User: How can a binder cover exposed aromatic rings while also satisfying the polar and charged groups around them? That is the problem at this site on a superfamily II DNA or RNA helicase from Eubacteriales, possibly a single domain.

Target: MIISENDKIQDIISGLETAYIDSNINSNLAYRPEFISNDYKKGKKVLVSIENELRKCDEFSISVAFITMSGITPLLQILKELEEKNIPGKILTTNYLNFSEPEALSKLSELKNIELKMFCTNDTTGGFHTKGYIFREQEIYKIIIGSSNMTLSAITKNREWNTKIVSTSQGKMANEILEECDIEIDKGYIKEVIYRCGR

Starting nanobody: QVKLEESGGGLVQAGGSLRLSCAASGSTDDILGMGWFRQAPGKEREFVADIIFESGNTYYADSVKGRFTIYRDNYKNTVYLQMNSLKPEDTAVYYCNAADDLKAVAYWGQGTQVTVSS

Predicted starting complex, target first:
């Protein structure tokens, strides 16, 4: 049987729109994968995407190498609102050279809904380069993965390349990302990391 | 890549002072901050101080609080460690480091020896 050129083009377009998000859900504009960057001329910031997903989520998981006070300051009010709603969150960062600010980590640890862990490295090993933001709203997962640490420059100004993926628990790529995130969080330690850095 | 050049180490008597400096050159646009670690013979490398460029915030190990001051000068990507009231237990090789926000990696200097005699 001969398939017309228009049928092949529609099959390609449909495949691109689904992007392995979920075989049971038609992909549409609201669930389309997105490129997220800081773009001053169009008024786009990675921060805005993070804020919007935090406000809507039923739970969140964040894995980044660095967290600074300036990076979390625009998010603190939202995180406090999530605490009041008992929205659970997990945050993994690293002790890599102690450049995650103890003040920022202390502020995050004051939030009762957040499990804060530190991945402690002995040096040049892998696994602390991840930059992932995972938000669940009911059965929908929204995953921002790319180059942005939780620092002010990375979420507002620097040229950062991030992809936003929308999926459910049945999406293959999202499941692989979620499994890797759970493995990294399980490797993290609940430590006196703030006091052990002498801060 | 980033290169770190340390200077200012040496021999000093207890109670004396030294100032270490560290200059970063190369691809420095994404440097999050700079700091100092030290390693005494037979001991593990330990944190001394750092400064976060975005905020200007500084952080110190408990063993050096009140005696050491880290600061950034008028030149971008150069930091100093002013070490006052030095004690023999401050004897170590002092390493400058810098964190790259984009690559999530660190750069290290070659180290400078600080020896505090009694």
């Amino acid at each position: 049987m001969i398939i017309s050129e228009n049928d092949k083009i529609q099959d390609i377009i449909s495949g691109l729109e689904t992007a392995y998000i979920d075989s049971n859900i038609n992909s549409n504009l609201a669930y389309r994968p997105e490129f997220i960057s800081n773009d001053y001329k169009k008024g786009k910031k990675v921060l805005v995407s993070i804020e919007n997903e935090l406000r809507k989520c039923d739970e969140f998981s964040i894995s980044v190498a660095f967290i600074t006070m300036s990076g979390i300051t625009p998010l603190l009010q939202i995180l406090k609102e999530l605490e009041e709603k008992n929205i659970p969150g997990k945050i993994l960062t690293t002790n890599y050279l102690n450049f995650s600010e103890p003040e920022a980590l202390s502020k995050l640890s004051e939030l009762k809904n957040i499990e804060l862990k530190m991945f402690c490295t002995n040096d040049t090993t892998g696994g602390f380069h991840t930059k992932g933001y995972i938000f669940r709203e009911q059965e929908i997962y929204k995953i921002i993965i790319g180059s942005s640490n939780m620092t002010l420059s990375a979420i507002t100004k620097n040229r950062e390349w991030n992809t936003k993926i929308v999926s459910t628990s049945q999406g293959k790529m999202a499941n692989e990302i979620l499994e890797e995130c759970d493995i990294e969080i399980d490797k993290g330690y609940i430590k006196e990391v703030i006091y052990r850095c002498g801060r | 890549q980033v290169k770190l050049e340390e200077s200012g180490g040496g021999l000093v008597q207890a109670g004396g002072s030294l100032r270490l400096s560290c200059a970063a050159s190369g691809s420095t646009d994404d440097i999050l901050g700079m700091g100092w670690f030290r390693q005494a013979p037979g001991k593990e490398r330990e944190f001394v101080a750092d400064i976060i460029f975005e905020s200007g915030n500084t952080y110190y190990a408990d063993s050096v609080k009140g005696r050491f001051t880290i600061y950034r000068d008028n030149y971008k990507n150069t930091v100093y460690l002013q070490m006052n009231s030095l004690k023999p237990e401050d004897t170590a090789v002092y390493y400058c480091n810098a964190a790259d926000d984009l690559k999530a990696v660190a750069y290290w200097g070659q180290g400078t020896q600080v020896t505090v005699s009694s």

Model: It needs to match hydrophobic surfaces and replace the hydrogen bonds that buried polar groups lose with water. All structures and outcomes here are computed, and none is confirmed by experiment. Numbering runs sequentially along each chain, without an antibody scheme.

User: The first candidate changes binder Glu54 to Ser in CDR2. The glutamate hydrogen-bonds to target Thr68, Ser153 and the backbone of Leu152 and Ser153. Is binding preserved?

Model: No, it is predicted to be reduced, so the starting design remains the parent. No reliable complex emerges, but serine is probably too short to bridge those partners.

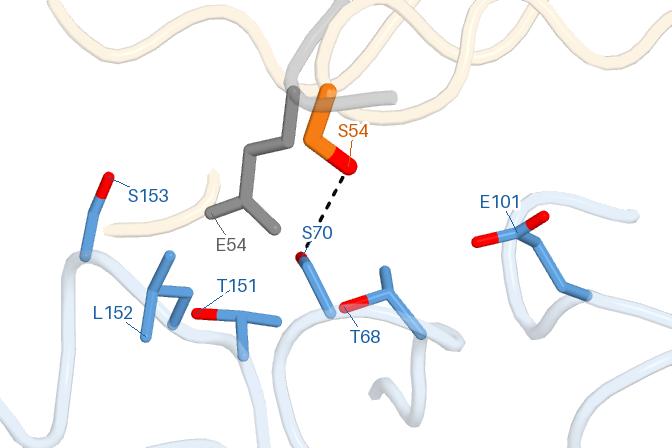
Glu54 to Ser, with the old side chain gray, the new one orange and target residues, including Thr68, Leu152 and Ser153, blue. Here and below, any dashes link polar atoms that lie close in one sampled model; the text follows the consensus of the predictions, so the two can differ.

User: Binder Ala99, in CDR3, rests against target Phe99. Is Ala99 to Leu worse than the parent?

Model: No, it is predicted to be better, and it becomes the parent. Leucine reaches target Phe66 and Tyr96 as well as Phe99. Filling this aromatic hollow apparently outweighs the loss of backbone hydrogen bonds elsewhere in CDR3.

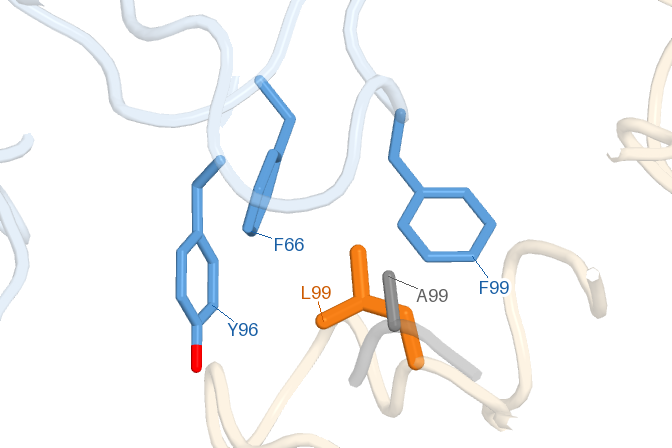
Ala99 to Leu beside target Phe66, Tyr96 and Phe99.

User: CDR3's Asp101 hydrogen-bonds to target Asn149 and Thr151. What is the predicted consequence of Asp101 to Gly?

Model: Decline. Glycine makes no lasting contact, and probably loosens the loop besides removing a polar anchor. Aspartate stays.

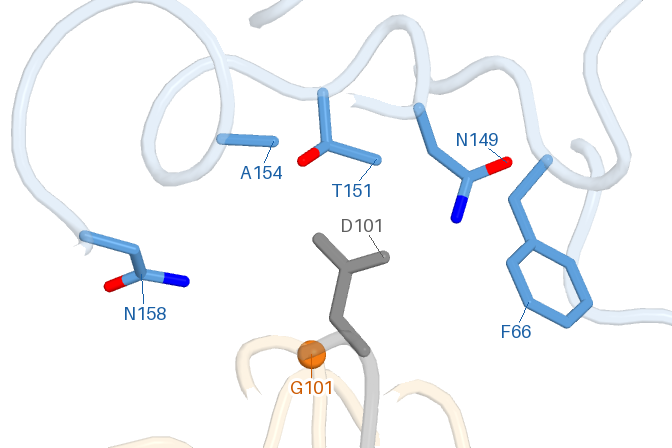
Asp101 to Gly near target Asn149 and Thr151.

User: CDR2's Ile52 lies against target Phe99 and Glu101. Does Ile52 to Thr give a better, worse or equivalent binder?

Model: A far worse one in the prediction, so isoleucine stays. The nanobody has no dependable placement, perhaps because the smaller, more polar threonine covers the aromatic ring poorly.

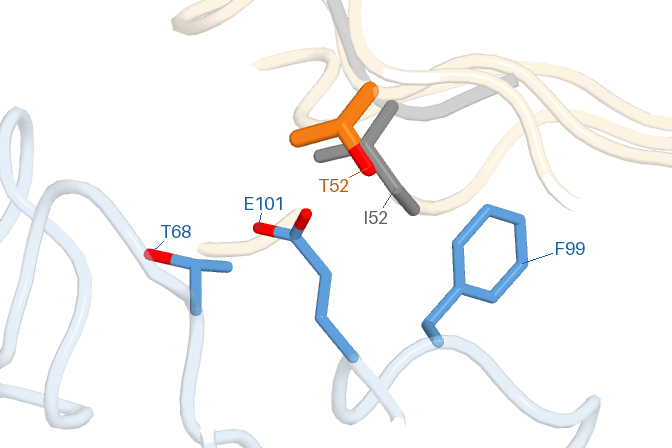
Ile52 to Thr beside target Thr68, Phe99 and Glu101.

User: Take Asp50 to Asn in CDR2 with Ala104 to Ser in CDR3. The aspartate grazes target Leu97, Asn98 and Phe99, and the alanine grazes Phe66, His129 and Lys131. Is binding preserved?

Model: Preserved and improved, as modelled, and both carry forward. Asn50 hydrogen-bonds to the backbone of target Asn98, and Ser104 to target Lys131 and Asn149. Turning marginal contacts into polar bonds probably helps, though neither substitution is isolated.

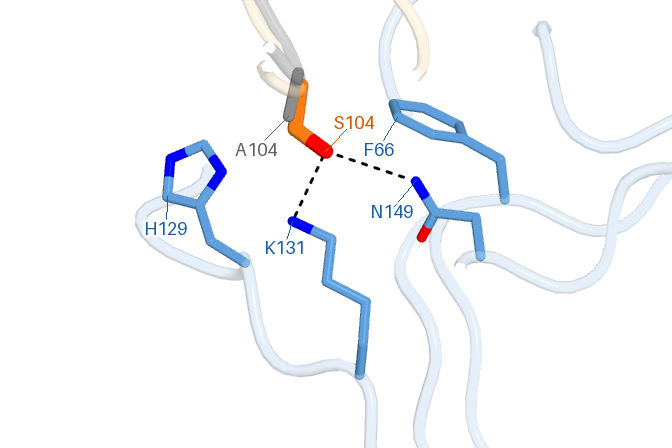
Ala104 to Ser among target Phe66, His129, Lys131 and Asn149.

User: Now combine Asn50 to Asp, Ile52 to Tyr, Leu99 to Thr and Ala106 to Leu. The first three hold the target's Asn98 backbone and aromatic patch, while CDR3's Ala106 meets target Tyr96. Is this worse than the parent?

Model: Yes, it is predicted to be much worse, and it is dropped. Tyr52 bonds to the target backbone and Leu106 gains hydrophobic contacts, but Asp50 loses its hydrogen bond, and Tyr52 and Thr99 no longer cover target Phe99. Those losses may dominate.

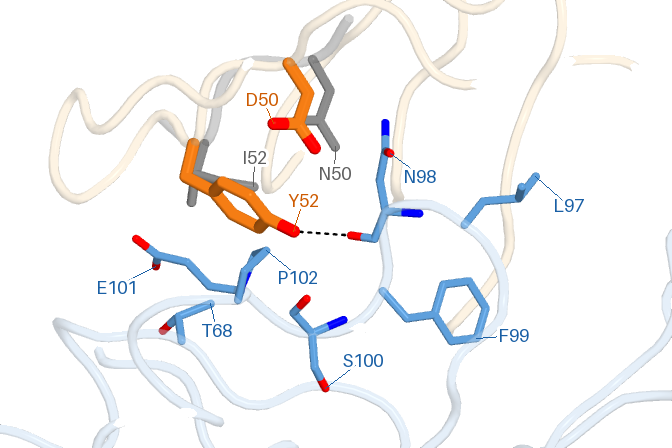
Ile52 to Tyr and Asn50 to Asp around target Asn98, Phe99 and Glu101.

User: CDR2's Tyr59 hydrogen-bonds to target Glu101 and leans on Pro102, and binder Ala106 still meets target Tyr96. What verdict describes the expected effect of Tyr59 to Phe with Ala106 to Gly?

Model: Improvement. This becomes the parent. Phe59 keeps the packing without the hydroxyl, and the Gly106 backbone hydrogen-bonds to target Tyr96. Losing the methyl may let CDR3 settle closer, although either change could be responsible.

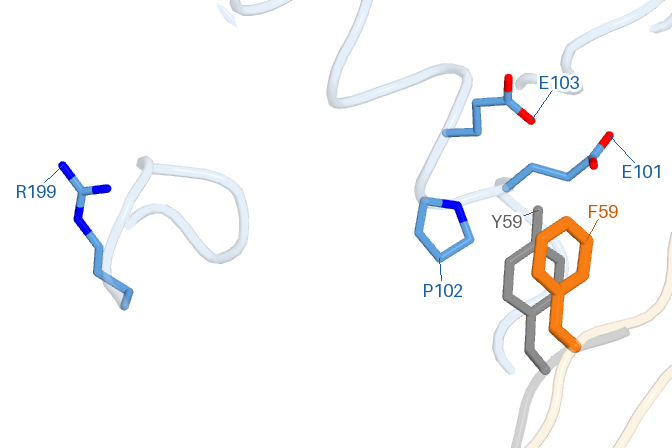
Tyr59 to Phe near target Glu101 and Pro102.

User: In CDR3, the Leu102 backbone bonds to target Lys131, and Lys103 skims target His129 and Lys131. Is Leu102 to Trp with Lys103 to Arg better, worse or equivalent?

Model: Equivalent by prediction, so the parent stands. Trp102 adds contact with target Ser147, and the Arg103 backbone bonds to target His129, yet these contacts bring no evident advantage.

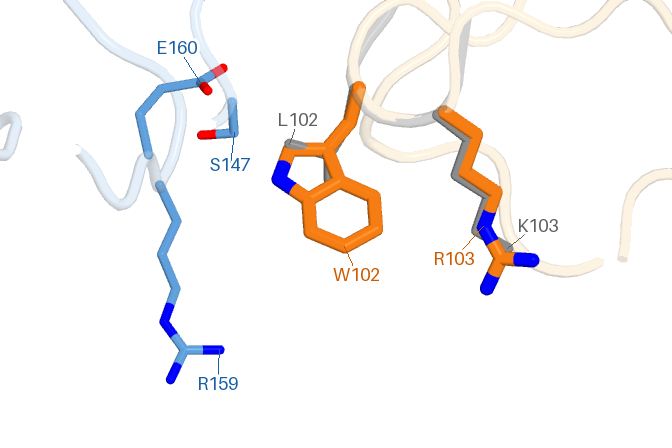
Leu102 to Trp and Lys103 to Arg with target Ser147, Arg159 and Glu160.

User: CDR3's Val105 only brushes target Tyr96. Does Val105 to Ile preserve binding?

Model: Yes, predicted binding is essentially preserved, and the parent is unchanged. Isoleucine is just as peripheral, so its extra carbon probably buries little.

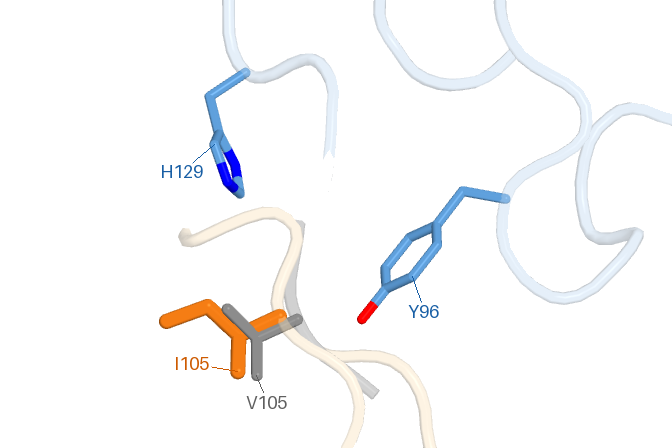
Val105 to Ile near target Tyr96 and His129.

User: Binder Leu99 fills the aromatic hollow, and the Gly106 backbone bonds to target Tyr96. Is Leu99 to Tyr with Gly106 to Gln worse than the parent?

Model: Yes, far worse as computed, and neither is kept. No trustworthy arrangement emerges. Tyrosine may overfill the hollow, or glutamine may hold the loop away.

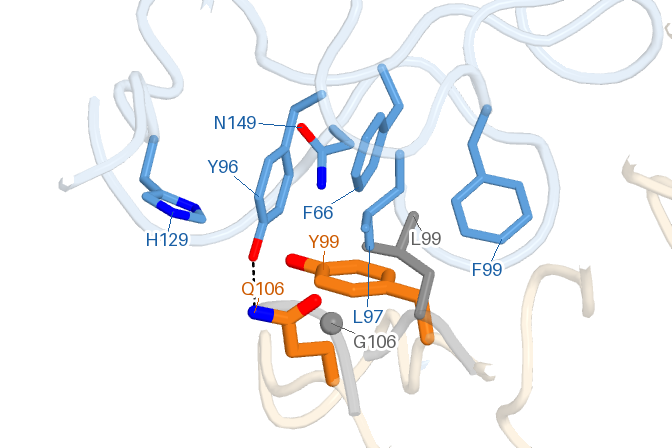
Leu99 to Tyr and Gly106 to Gln by target Phe66, Tyr96 and Phe99.

User: Another candidate has Asp30 to Lys, Phe59 to Met, Leu99 to Phe and Leu102 to Asp. CDR1's Asp30 hardly reaches target Asn158, while the others meet the target's Glu101 and Pro102, aromatic hollow and Lys131, respectively. The predicted consequence, briefly?

Model: A steep decline, so the parent stays. The binding geometry is too uncertain to assign blame, though crowding by a rigid ring in the hollow is plausible.

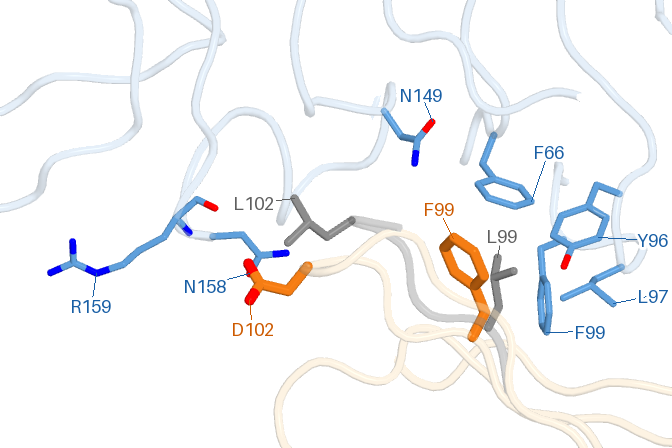
Leu99 to Phe and Leu102 to Asp with target Phe66, Tyr96, Phe99 and Arg159.

User: CDR1's Leu32 nestles against target Phe66, Thr68 and Thr151, and binder Glu54's hydrogen bonds now include target Ser70. Is Leu32 to Gln with Glu54 to Leu better, worse or equivalent?

Model: It is expected to bind much worse and is discarded. There is no convincing complex, but both changes seem mismatched: glutamine brings polarity to a packing position, and leucine's side chain cannot hydrogen-bond.

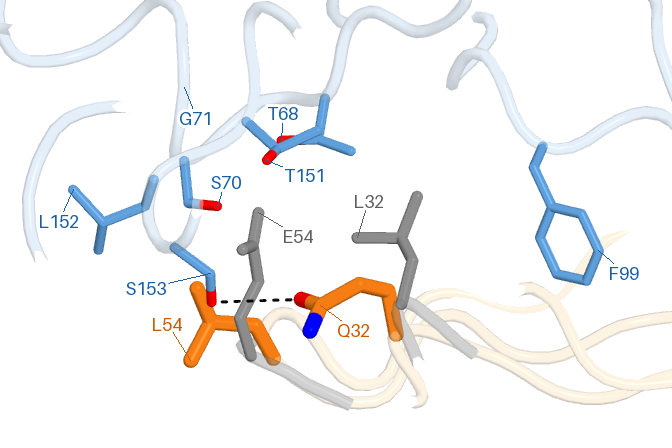
Glu54 to Leu and Leu32 to Gln near target Thr68, Ser70, Thr151 and Ser153.

User: With binder Leu99 in the hollow and Asp101 bonded to target Asn149 and Thr151, does binding survive Leu99 to Met plus Asp101 to His?

Model: No, modelled binding falls sharply, and the parent remains. Met99 still meets the aromatics, and His101 bonds to target Thr151 and Asn158, but the side-chain bond to Asn149 disappears. Binder Leu32 and Glu54 also lose contacts with target Thr68, suggesting that the whole nanobody shifts.

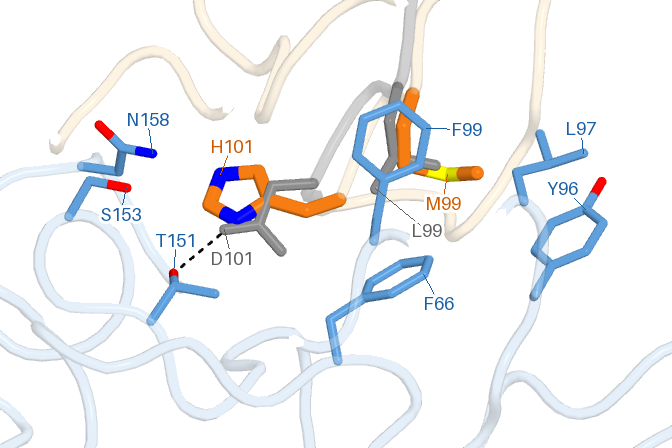
Asp101 to His and Leu99 to Met with target Phe66, Phe99, Thr151 and Asn158.

User: Consider Asn97 to Asp, Lys103 to Asn, Ser104 to Gln and Gly106 to Phe, all in CDR3. Asn97 and Lys103 make only glancing contacts, whereas Ser104 bonds to target Lys131 and Asn149, and Gly106 to target Tyr96. Is this worse than the parent?

Model: Yes, by a wide predicted margin, so none carries forward. The nanobody's position is unresolved. Bulk at binder positions 104 and 106 may prevent a close approach, though the other changes could contribute.

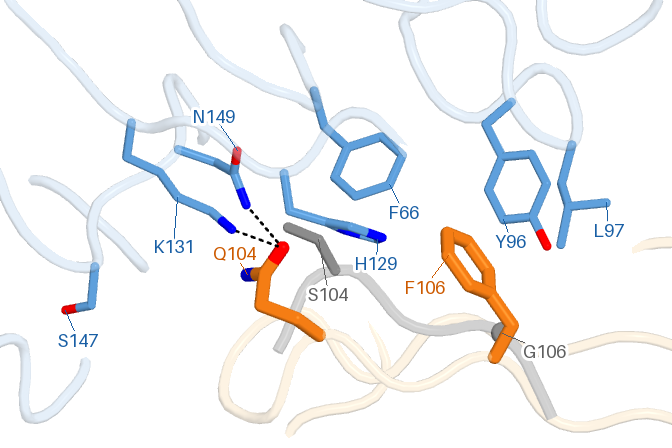
Ser104 to Gln and Gly106 to Phe near target Tyr96, Lys131 and Asn149.

User: What about Ser55 to Asn in CDR2 with Asn97 to Val, Leu102 to Trp and Val105 to Ile? Ser55 lightly touches target Ser70 and Glu101, Asn97 skims target Leu97 and Phe99, Leu102 bonds to target Lys131, and Val105 brushes target Tyr96. A verdict on the prediction?

Model: Improvement. All four are kept. Asn55 hydrogen-bonds to target Ser70 and Glu101, and Trp102 keeps its backbone bond while lying against target Ser147 and Glu160. Val97 and Ile105 remain marginal. Since Trp102 and Ile105 appear in neutral candidates earlier, the longer reach of Asn55 is a plausible explanation, but it is never tested alone.

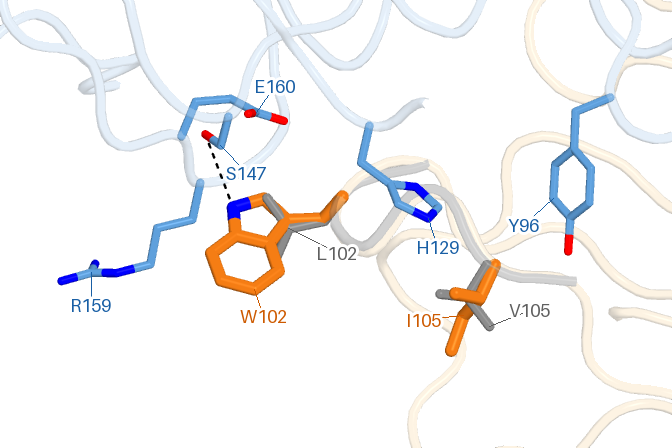
Leu102 to Trp and Val105 to Ile with target Tyr96, His129, Ser147 and Glu160.

User: Which design is best overall?

Model: That last candidate, which has a confidently modelled interface and is predicted to bind far better than the start.

Its sequence: QVKLEESGGGLVQAGGSLRLSCAASGSTDDILGMGWFRQAPGKEREFVANIIFENGNTFYADSVKGRFTIYRDNYKNTVYLQMNSLKPEDTAVYYCVALDDWKSIGYWGQGTQVTVSS

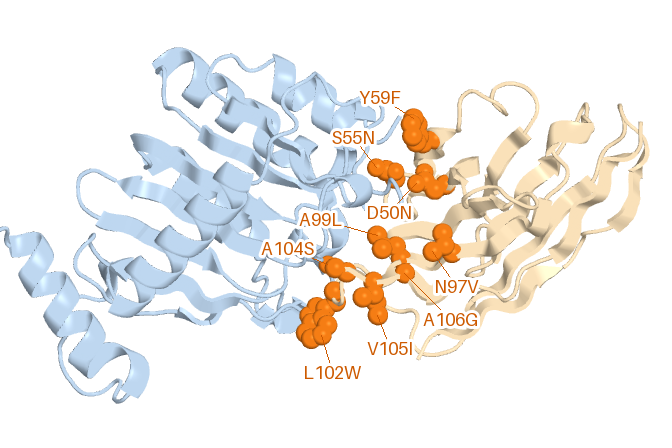
The final complex, with the target pale blue, the binder pale orange and side chains that differ from the start as orange spheres.

User: What does this target want from a binder?

Model: The predictions favor a hydrophobic centre, with aliphatic binder residues Leu32, Ile52 and Leu99 on the target's aromatics, and framework Phe37 and Trp108 on target Leu97. Around it they favor carboxylates at binder positions 54 and 101 and, on the evidence of combined substitutions, amides at 50 and 55, serine at 104 and glycine at 106. Aromatics are accommodated at 59 and 102.

They argue against shortening binder Glu54, removing the Asp101 side chain or making Ile52 smaller and polar. Less certainly, because these changes come in groups, they disfavor polarity at 32, replacing Leu99, and bulk at 104 or 106.